The site on this terminase from Bacilli poses a problem of mixed chemistry. Aromatic and aliphatic side chains, which favor burial, lie among acidic and basic ones, which need water or a polar partner. A binder has to cover the first kind without stranding the second.

Target sequence: MPKETRNVRKQRLKNDLTAQLKRDGKLQSYWNDLVNDYLTFWEIKEKLKIDIERNGAMVIIKNGSQVFRKRNDAVVEMPKISKRMTDILEVLDIKSTIPDGDDEDDDY

Starting design, an 80-residue minibinder: SDEDEAEDRRVKRELAEILERKAKREDDSLSAAFARLFASARTRAELRQATRSLLRVAEKKDDPDSRELARIAREYLASN

Folding the sequences together gives this model.
């Protein structure tokens, strides 16, 4: 039976972050709001990765009679999303031993 | 009590002012997140937790605002 890997991984990541907040005594509701924001950015990043994988880092743009190459918009947005995610982790005081999508990010 | 609550309000206001100024000046989502964290803290325990977290981040940075945040955080934690 195929598994819904992104949804399963998102829930596992949420559980791991929430468990770490609990271990740190970070029980105030805004800590959970930050976790939810992180997961939203994580999901956006996963979609950007898929876009780049399927369409490449450079795309052909046709505008009337003009044809030129530009960077995939997903490549442009990726570092912005990563920065937002890193900032949230820093507020949460999460060490790099629990990186976002670690098994999926090892794929080179 | 009442003196503790007044002190907590002062510390929250002082930290929030620095964090909000820093967030706006530098488009810094880290400072904005801390400002919201302090705004949502309702108990002394929550304020202490937020202040410890801010101190650990601020100590790693060397800009004047981060040094001031760390100073205020250390003073609060030592007294409370």
């Amino acid at each position: 039976m195929p598994k819904e890997t992104r949804n399963v991984r998102k829930q596992r990541l949420k559980n791991d972050l929430t468990a770490q907040l609990k271990r740190d005594g970070k029980l105030q509701s805004y800590w959970n709001d930050l976790v939810n924001d992180y997961l939203t950015f994580w999901e956006i990043k996963e979609k950007l990765k898929i876009d780049i994988e399927r369409n490449g880092a450079m795309v052909i743009i046709k505008n009337g009679s003009q044809v030129f190459r530009k960077r995939n918009d997903a490549v442009v947005e990726m570092p912005k999303i990563s920065k937002r995610m890193t900032d949230i982790l820093e507020v949460l005081d999460i060490k790099s031993t629990i990186p976002d999508g670690d098994d999926e990010d090892d794929d080179y | 009590s009442d003196e503790d609550e007044a002190e907590d309000r002062r510390v929250k206001r002082e930290l929030a002012e620095i964090l909000e100024r820093k967030a706006k000046r530098e488009d810094d989502s880290l400072s904005a997140a801390f400002a919201r964290l302090f705004a949502s803290a309702r108990t002394r325990a929550e304020l202490r937790q937020a202040t410890r977290s801010l101190l650990r981040v601020a100590e790693k940075k060397d800009d004047p605002d981060s040094r001031e945040l760390a100073r205020i955080a250390r003073e609060y934690l030592a007294s409370n």

All structures and effects described here are computed, and none comes from a binding measurement. The starting design faces the target with its second and third helices, reaching Gln28, Tyr30 and Trp31 in one region of the target and Asp87, Glu90 and Val91 in another. Each step edits the best design so far and is compared with it.

The first step changes alanine 41 to valine, in the loop between those helices, and is computed to be unfavorable. Alanine only grazes the target's Gln28, and the valine variant has no reliable binding pose. So slight a contact does not explain the loss.

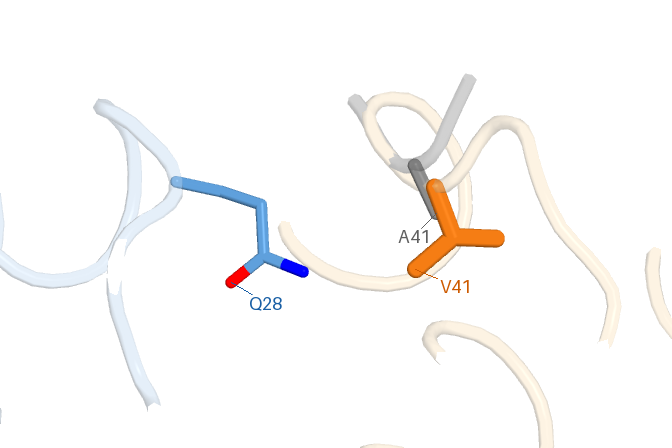
Alanine 41 to valine near the target's Gln28, with the old side chain in gray, the new one in orange and target residues in blue. Only one of the repeated predictions is pictured each time, with dashes for its possible hydrogen bonds; the text goes by what most predictions agree on, which may be fewer bonds.

Serine 40 to glycine, together with glutamate 59 to proline, is predicted to be very harmful, and no dependable pose remains. Serine in helix 2 hydrogen bonds to the target's Gln28, whereas the glutamate in helix 3 has no lasting target contact. Both replacements tend to destabilize helices, so either could be responsible.

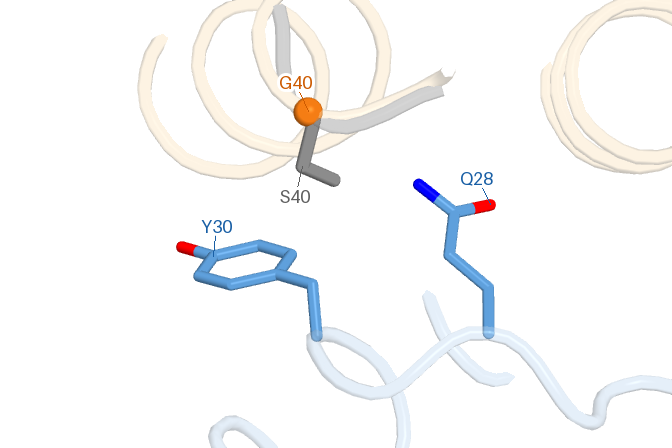
Serine 40 to glycine, overlaid on the earlier pose, with the target's Gln28 and Tyr30.

Two edits in helix 3, alanine 45 to glutamate and valine 57 to isoleucine, are computed to be strongly unfavorable. Alanine makes no consistent contact, while valine rests against the target's Glu90. The variant cannot be placed with confidence, and the added charge and added bulk cannot be judged separately.

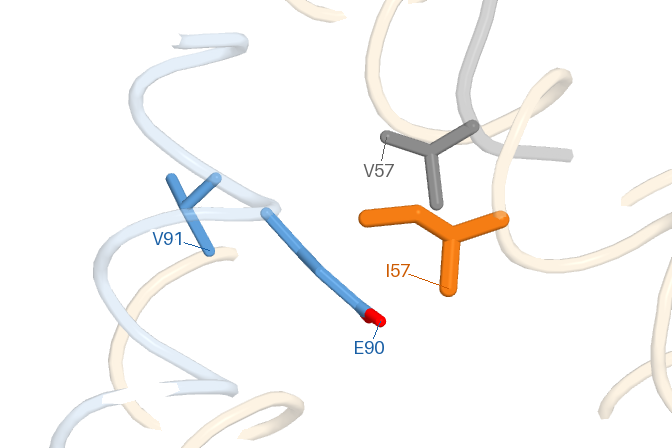
Valine 57 to isoleucine beside the target's Glu90 and Val91.

Leucine 30 to glutamine, in helix 2, is computed to be strongly favorable. Leucine lies against the target's Asp87, Glu90 and Val91, offering the acids only hydrocarbon. Glutamine still touches Asp87 and Val91, and it hydrogen bonds to Glu90 and the backbone of Asp87, which probably suits this acidic surface better. The binder's Asp28 also loses its like-charge approach to the target's Asp87, although the binder's Arg56 comes near the target's positive Lys95. The edit is carried forward.

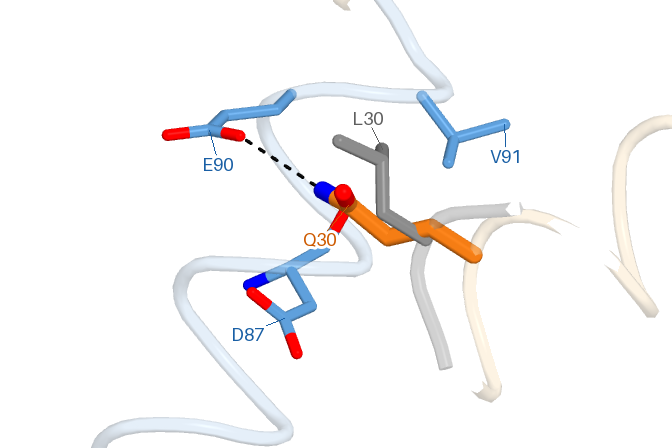
Leucine 30 to glutamine among the target's Asp87, Glu90 and Val91.

The next step, alanine 33 to arginine in the same helix, is predicted to be helpful. Alanine touches the target's Val91. Arginine instead lies along Leu34, Asp37 and Ile88 of the target and forms a salt bridge with Asp37, so its long stem and charged tip both appear to find suitable partners. In the binder, Gln49 gains packing on the target's Trp31 and Ser53 gains a hydrogen bond to the Val91 backbone, while Gln30 leaves Val91. The best design so far now carries Gln30 and Arg33.

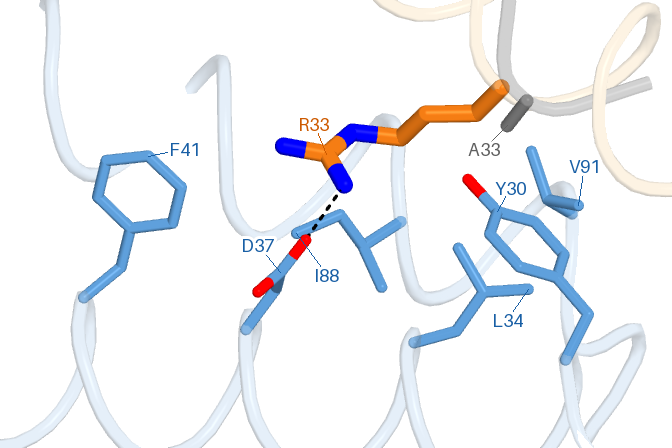
Alanine 33 to arginine with the target's Leu34, Asp37, Ile88 and Val91.

Combining phenylalanine 34 to leucine with serine 53 to glycine is predicted to be very harmful. The ring in helix 2 covers the target's Val91, and the serine in helix 3 bonds to that residue's backbone. Both contacts are altered at once, and the variant finds no convincing pose.

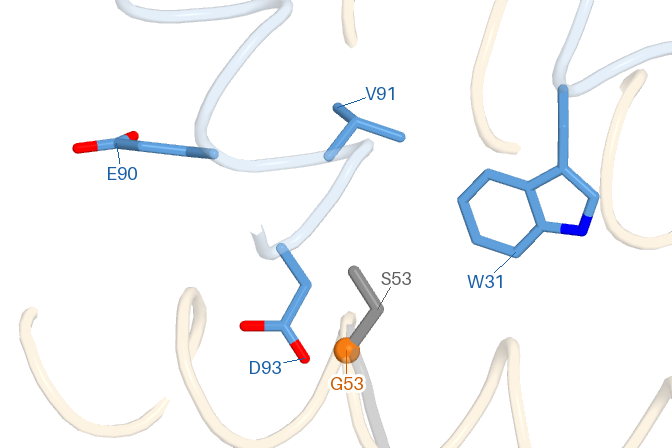
Serine 53 to glycine, overlaid on the earlier pose, near the target's Glu90, Val91 and Asp93.

Phenylalanine 34 to leucine, this time with arginine 56 to isoleucine, is computed to be strongly unfavorable, again without a reliable pose. Arginine in helix 3 forms a salt bridge with the target's Asp93, which isoleucine cannot do. That loss, the smaller side chain over Val91, or both may account for the result.

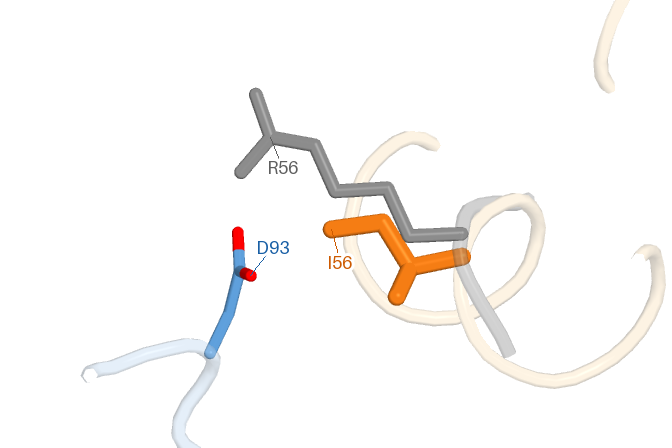
Arginine 56 to isoleucine, overlaid on the earlier pose, beside the target's Asp93.

On its own, serine 53 to glycine is predicted to be very harmful. The hydrogen bond to the backbone of the target's Val91 disappears, and glycine makes no lasting contact in its place. The pose shifts, and the binder's Gln49 loses its hydrogen bond to the target's Trp31. Serine thus seems to help position the helix, and its removal could by itself explain the earlier paired result.

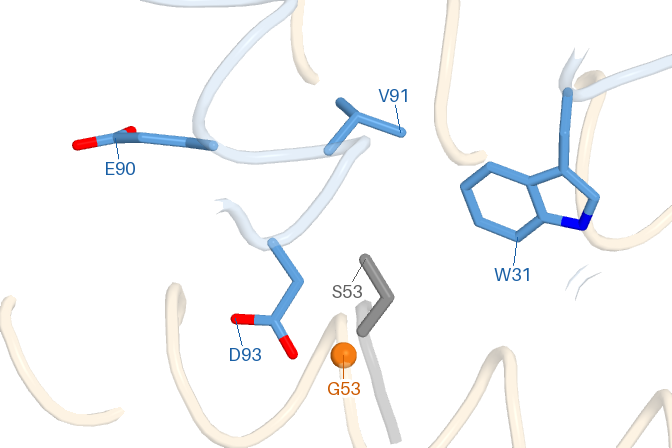
Serine 53 to glycine with the target's Trp31, Glu90, Val91 and Asp93.

An edit of leucine 37 to methionine, in helix 2, is computed to be unfavorable. Both side chains pack against the target's Tyr30 and Trp31, but the backbone hydrogen bond to its Gln28 is lost. Nearby, the binder's Ser40 trades Gln28 for Tyr30, its Arg36 stops packing on Tyr30, and its Glu46 gains a bond to Gln28. These mixed changes give no clear cause, though branched leucine may fit the rings better than flexible methionine.

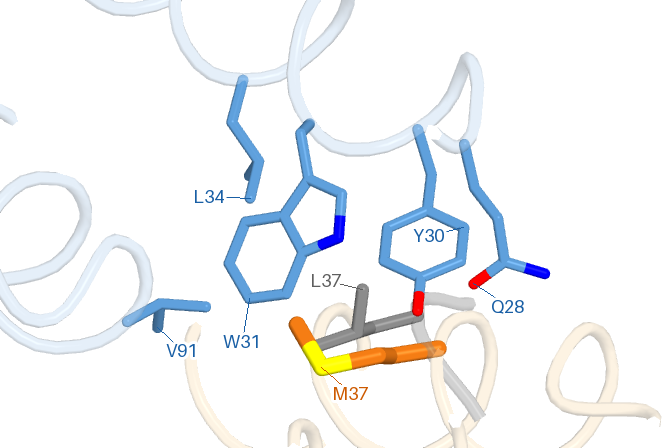
Leucine 37 to methionine against the target's Gln28, Tyr30 and Trp31.

Glutamate 46 to glutamine, in helix 3, is predicted to be harmless but no improvement, and is not kept. Either side chain rests against the target's Gln28, which suggests that this contact does not depend on charge.

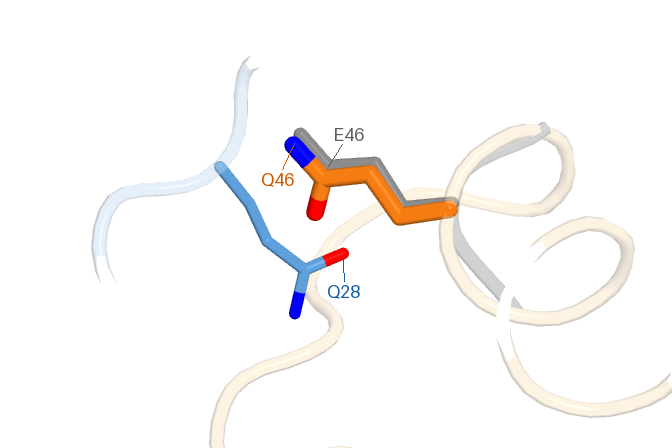
Glutamate 46 to glutamine beside the target's Gln28.

Changing serine 29 to proline, early in helix 2, is computed to be strongly unfavorable. Serine only brushes the target's Arg84 and Asp87. Proline packs against Arg84, while the binder's Gln49 loses its packing on the target's Trp31. The contacts hardly explain so large an effect, although a small polar side chain may suit these charged neighbors better.

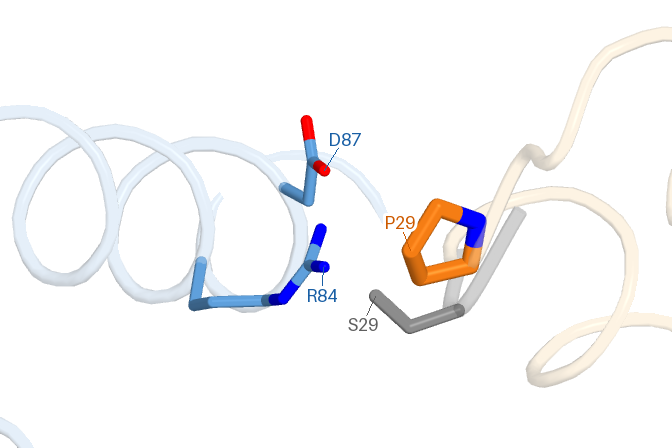
Serine 29 to proline near the target's Arg84 and Asp87.

Serine 29 to glycine with leucine 37 to phenylalanine is predicted to be very harmful, leaving no trustworthy pose. Glycine removes the hydroxyl near the target's Arg84 and Asp87, and phenylalanine may crowd the Tyr30 and Trp31 rings that accommodate leucine. Neither effect is isolated.

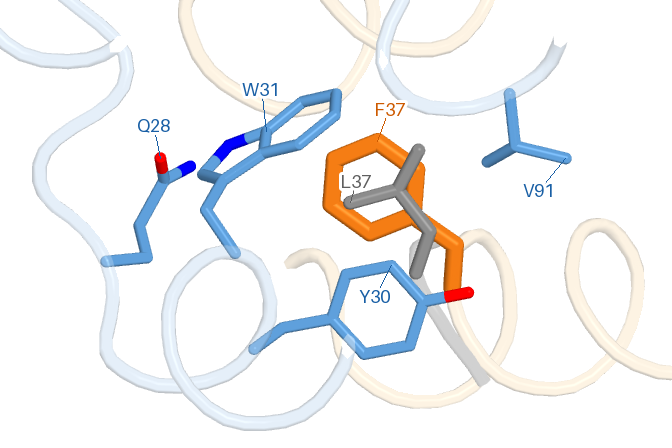
Leucine 37 to phenylalanine with the target's Gln28, Tyr30 and Trp31.

The pairing of phenylalanine 34 to tyrosine and arginine 56 to glutamate is computed to be strongly unfavorable. Tyrosine adds a hydroxyl to the ring covering the target's nonpolar Val91, and glutamate replaces the salt-bridge partner of its Asp93 with a like charge. Either could explain why the pose becomes uncertain.

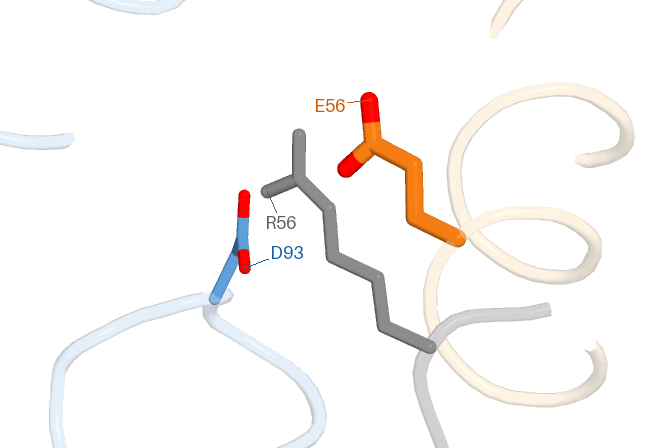
Arginine 56 to glutamate beside the target's Asp93.

For serine 53 to phenylalanine, the effect is predicted to be very harmful, and no reliable pose emerges. The ring cannot replace the hydroxyl's bond to the backbone of the target's Val91 and is probably too large for the space. Together with the glycine result, this points to a need for a small hydrogen-bond donor.

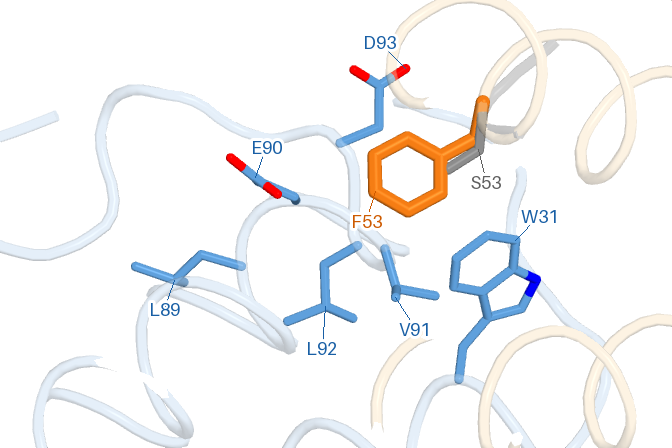
Serine 53 to phenylalanine, overlaid on the earlier pose, near the target's Trp31, Val91 and Asp93.

Phenylalanine 34 to tyrosine, now with glutamate 46 to leucine, is computed to be strongly unfavorable. Besides the hydroxyl near the target's Val91, this places a nonpolar side chain where glutamate meets its polar Gln28. With no dependable pose, the cause remains open.

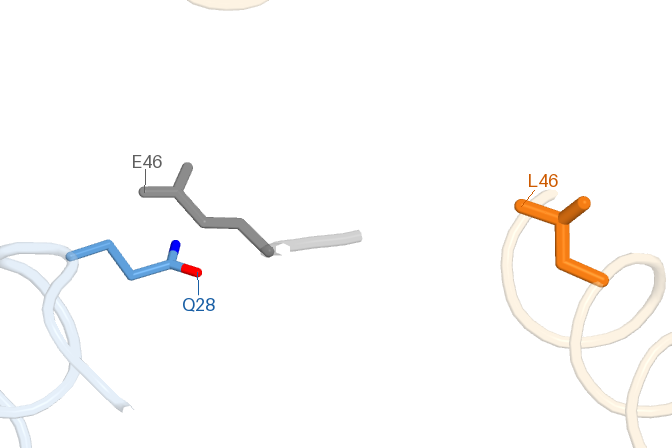
Glutamate 46 to leucine, overlaid on the earlier pose, beside the target's Gln28.

Glutamine 49 to arginine, in helix 3, is predicted to be neutral. Both residues hydrogen bond to the backbone of the target's Asp24 and Gly25 and lie against its Lys26. Arginine gives up the packing and hydrogen bond with Trp31 but packs on Gly25, and the binder's Ser53 gains a bond to the target's Glu90 backbone. Gains and losses apparently cancel, and glutamine stays.

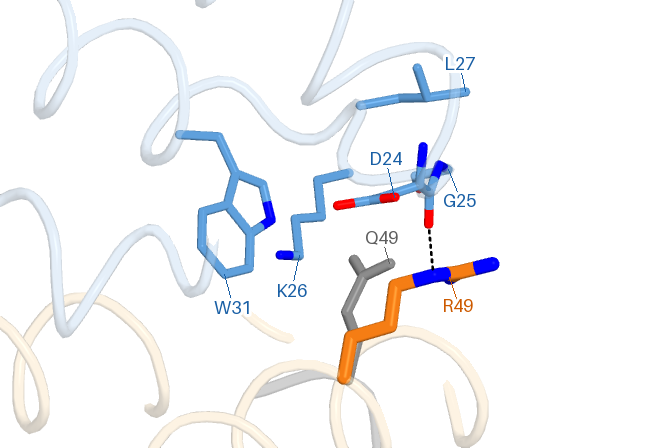
Glutamine 49 to arginine with the target's Asp24, Gly25, Lys26 and Trp31.

Arginine 36 to glycine, in helix 2, is predicted to be harmless, with no gain, and is not carried forward. Arginine packs against and hydrogen bonds to the target's Tyr30, which glycine scarcely reaches. A new backbone hydrogen bond between the binder's Arg33 and Tyr30 may compensate.

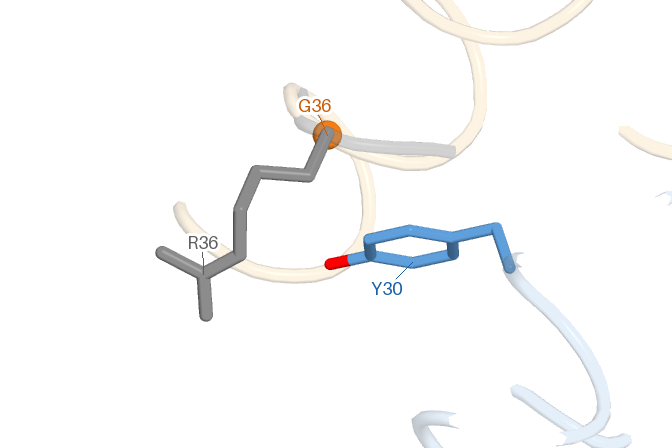
Arginine 36 to glycine beside the target's Tyr30.

Alanine 41 to valine, combined with glutamate 46 to aspartate, is computed to be favorable, and both edits are kept. The old side chains meet only the target's Gln28. In a shifted pose, valine packs on the target's Tyr30, and the shorter aspartate both packs against and hydrogen bonds to Tyr30 and Trp31. The binder's Ser40 and Arg42 also engage Tyr30 and its Ser53 packs on Val91, while its Arg36 leaves Tyr30, Ser40 leaves Gln28 and Arg33 leaves the target's Leu34. Fuller engagement of the rings plausibly explains the gain. Valine alone is unfavorable in the starting design and aspartate is never tested alone, so neither can take the credit.

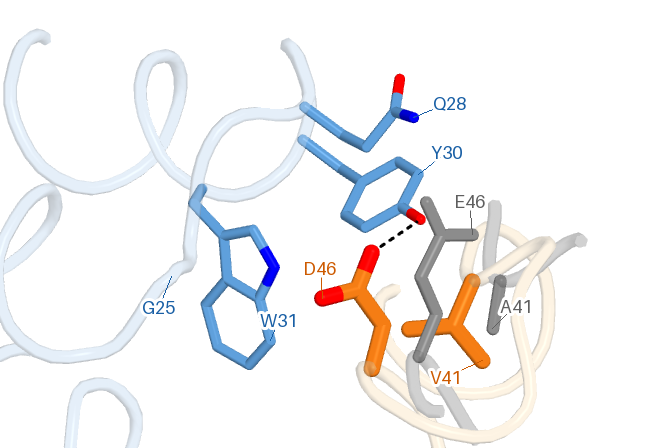
Glutamate 46 to aspartate and alanine 41 to valine with the target's Gln28, Tyr30 and Trp31.

This variant, carrying Gln30, Arg33, Val41 and Asp46, is the best overall. Its modelled interface is confident, and it is predicted to be far better than the starting design.

Final design: SDEDEAEDRRVKRELAEILERKAKREDDSQSARFARLFASVRTRADLRQATRSLLRVAEKKDDPDSRELARIAREYLASN

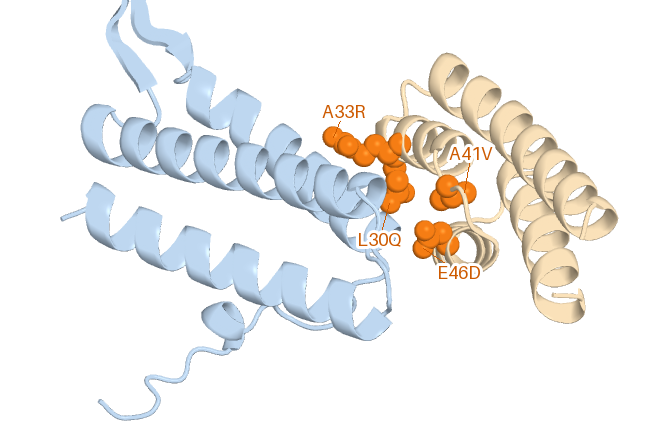
The final complex, with the target in pale blue, the binder in pale orange and side chains that differ from the start as orange spheres.

The predictions favor a binder that gives the target's acids polar partners while covering its nonpolar groups. The clearest preferences are glutamine at binder position 30, bonding to the target's Asp87 and Glu90, arginine at 33, reaching its Asp37 across Ile88, and serine at 53, bonding to its Val91 backbone. Around the target's Tyr30 and Trp31, they favor leucine at 37 and the pair of valine at 41 and aspartate at 46. The binder's Phe34 over Val91 and Arg56 opposite Asp93 appear worth retaining, although each is only changed alongside another edit.

Binder position 49 accepts either glutamine or arginine as a donor to the target's backbone, and the side chain at 36 appears dispensable. The predictions argue against returning to leucine at 30, and against glycine or a bulky ring at 53, proline at 29 and methionine at 37.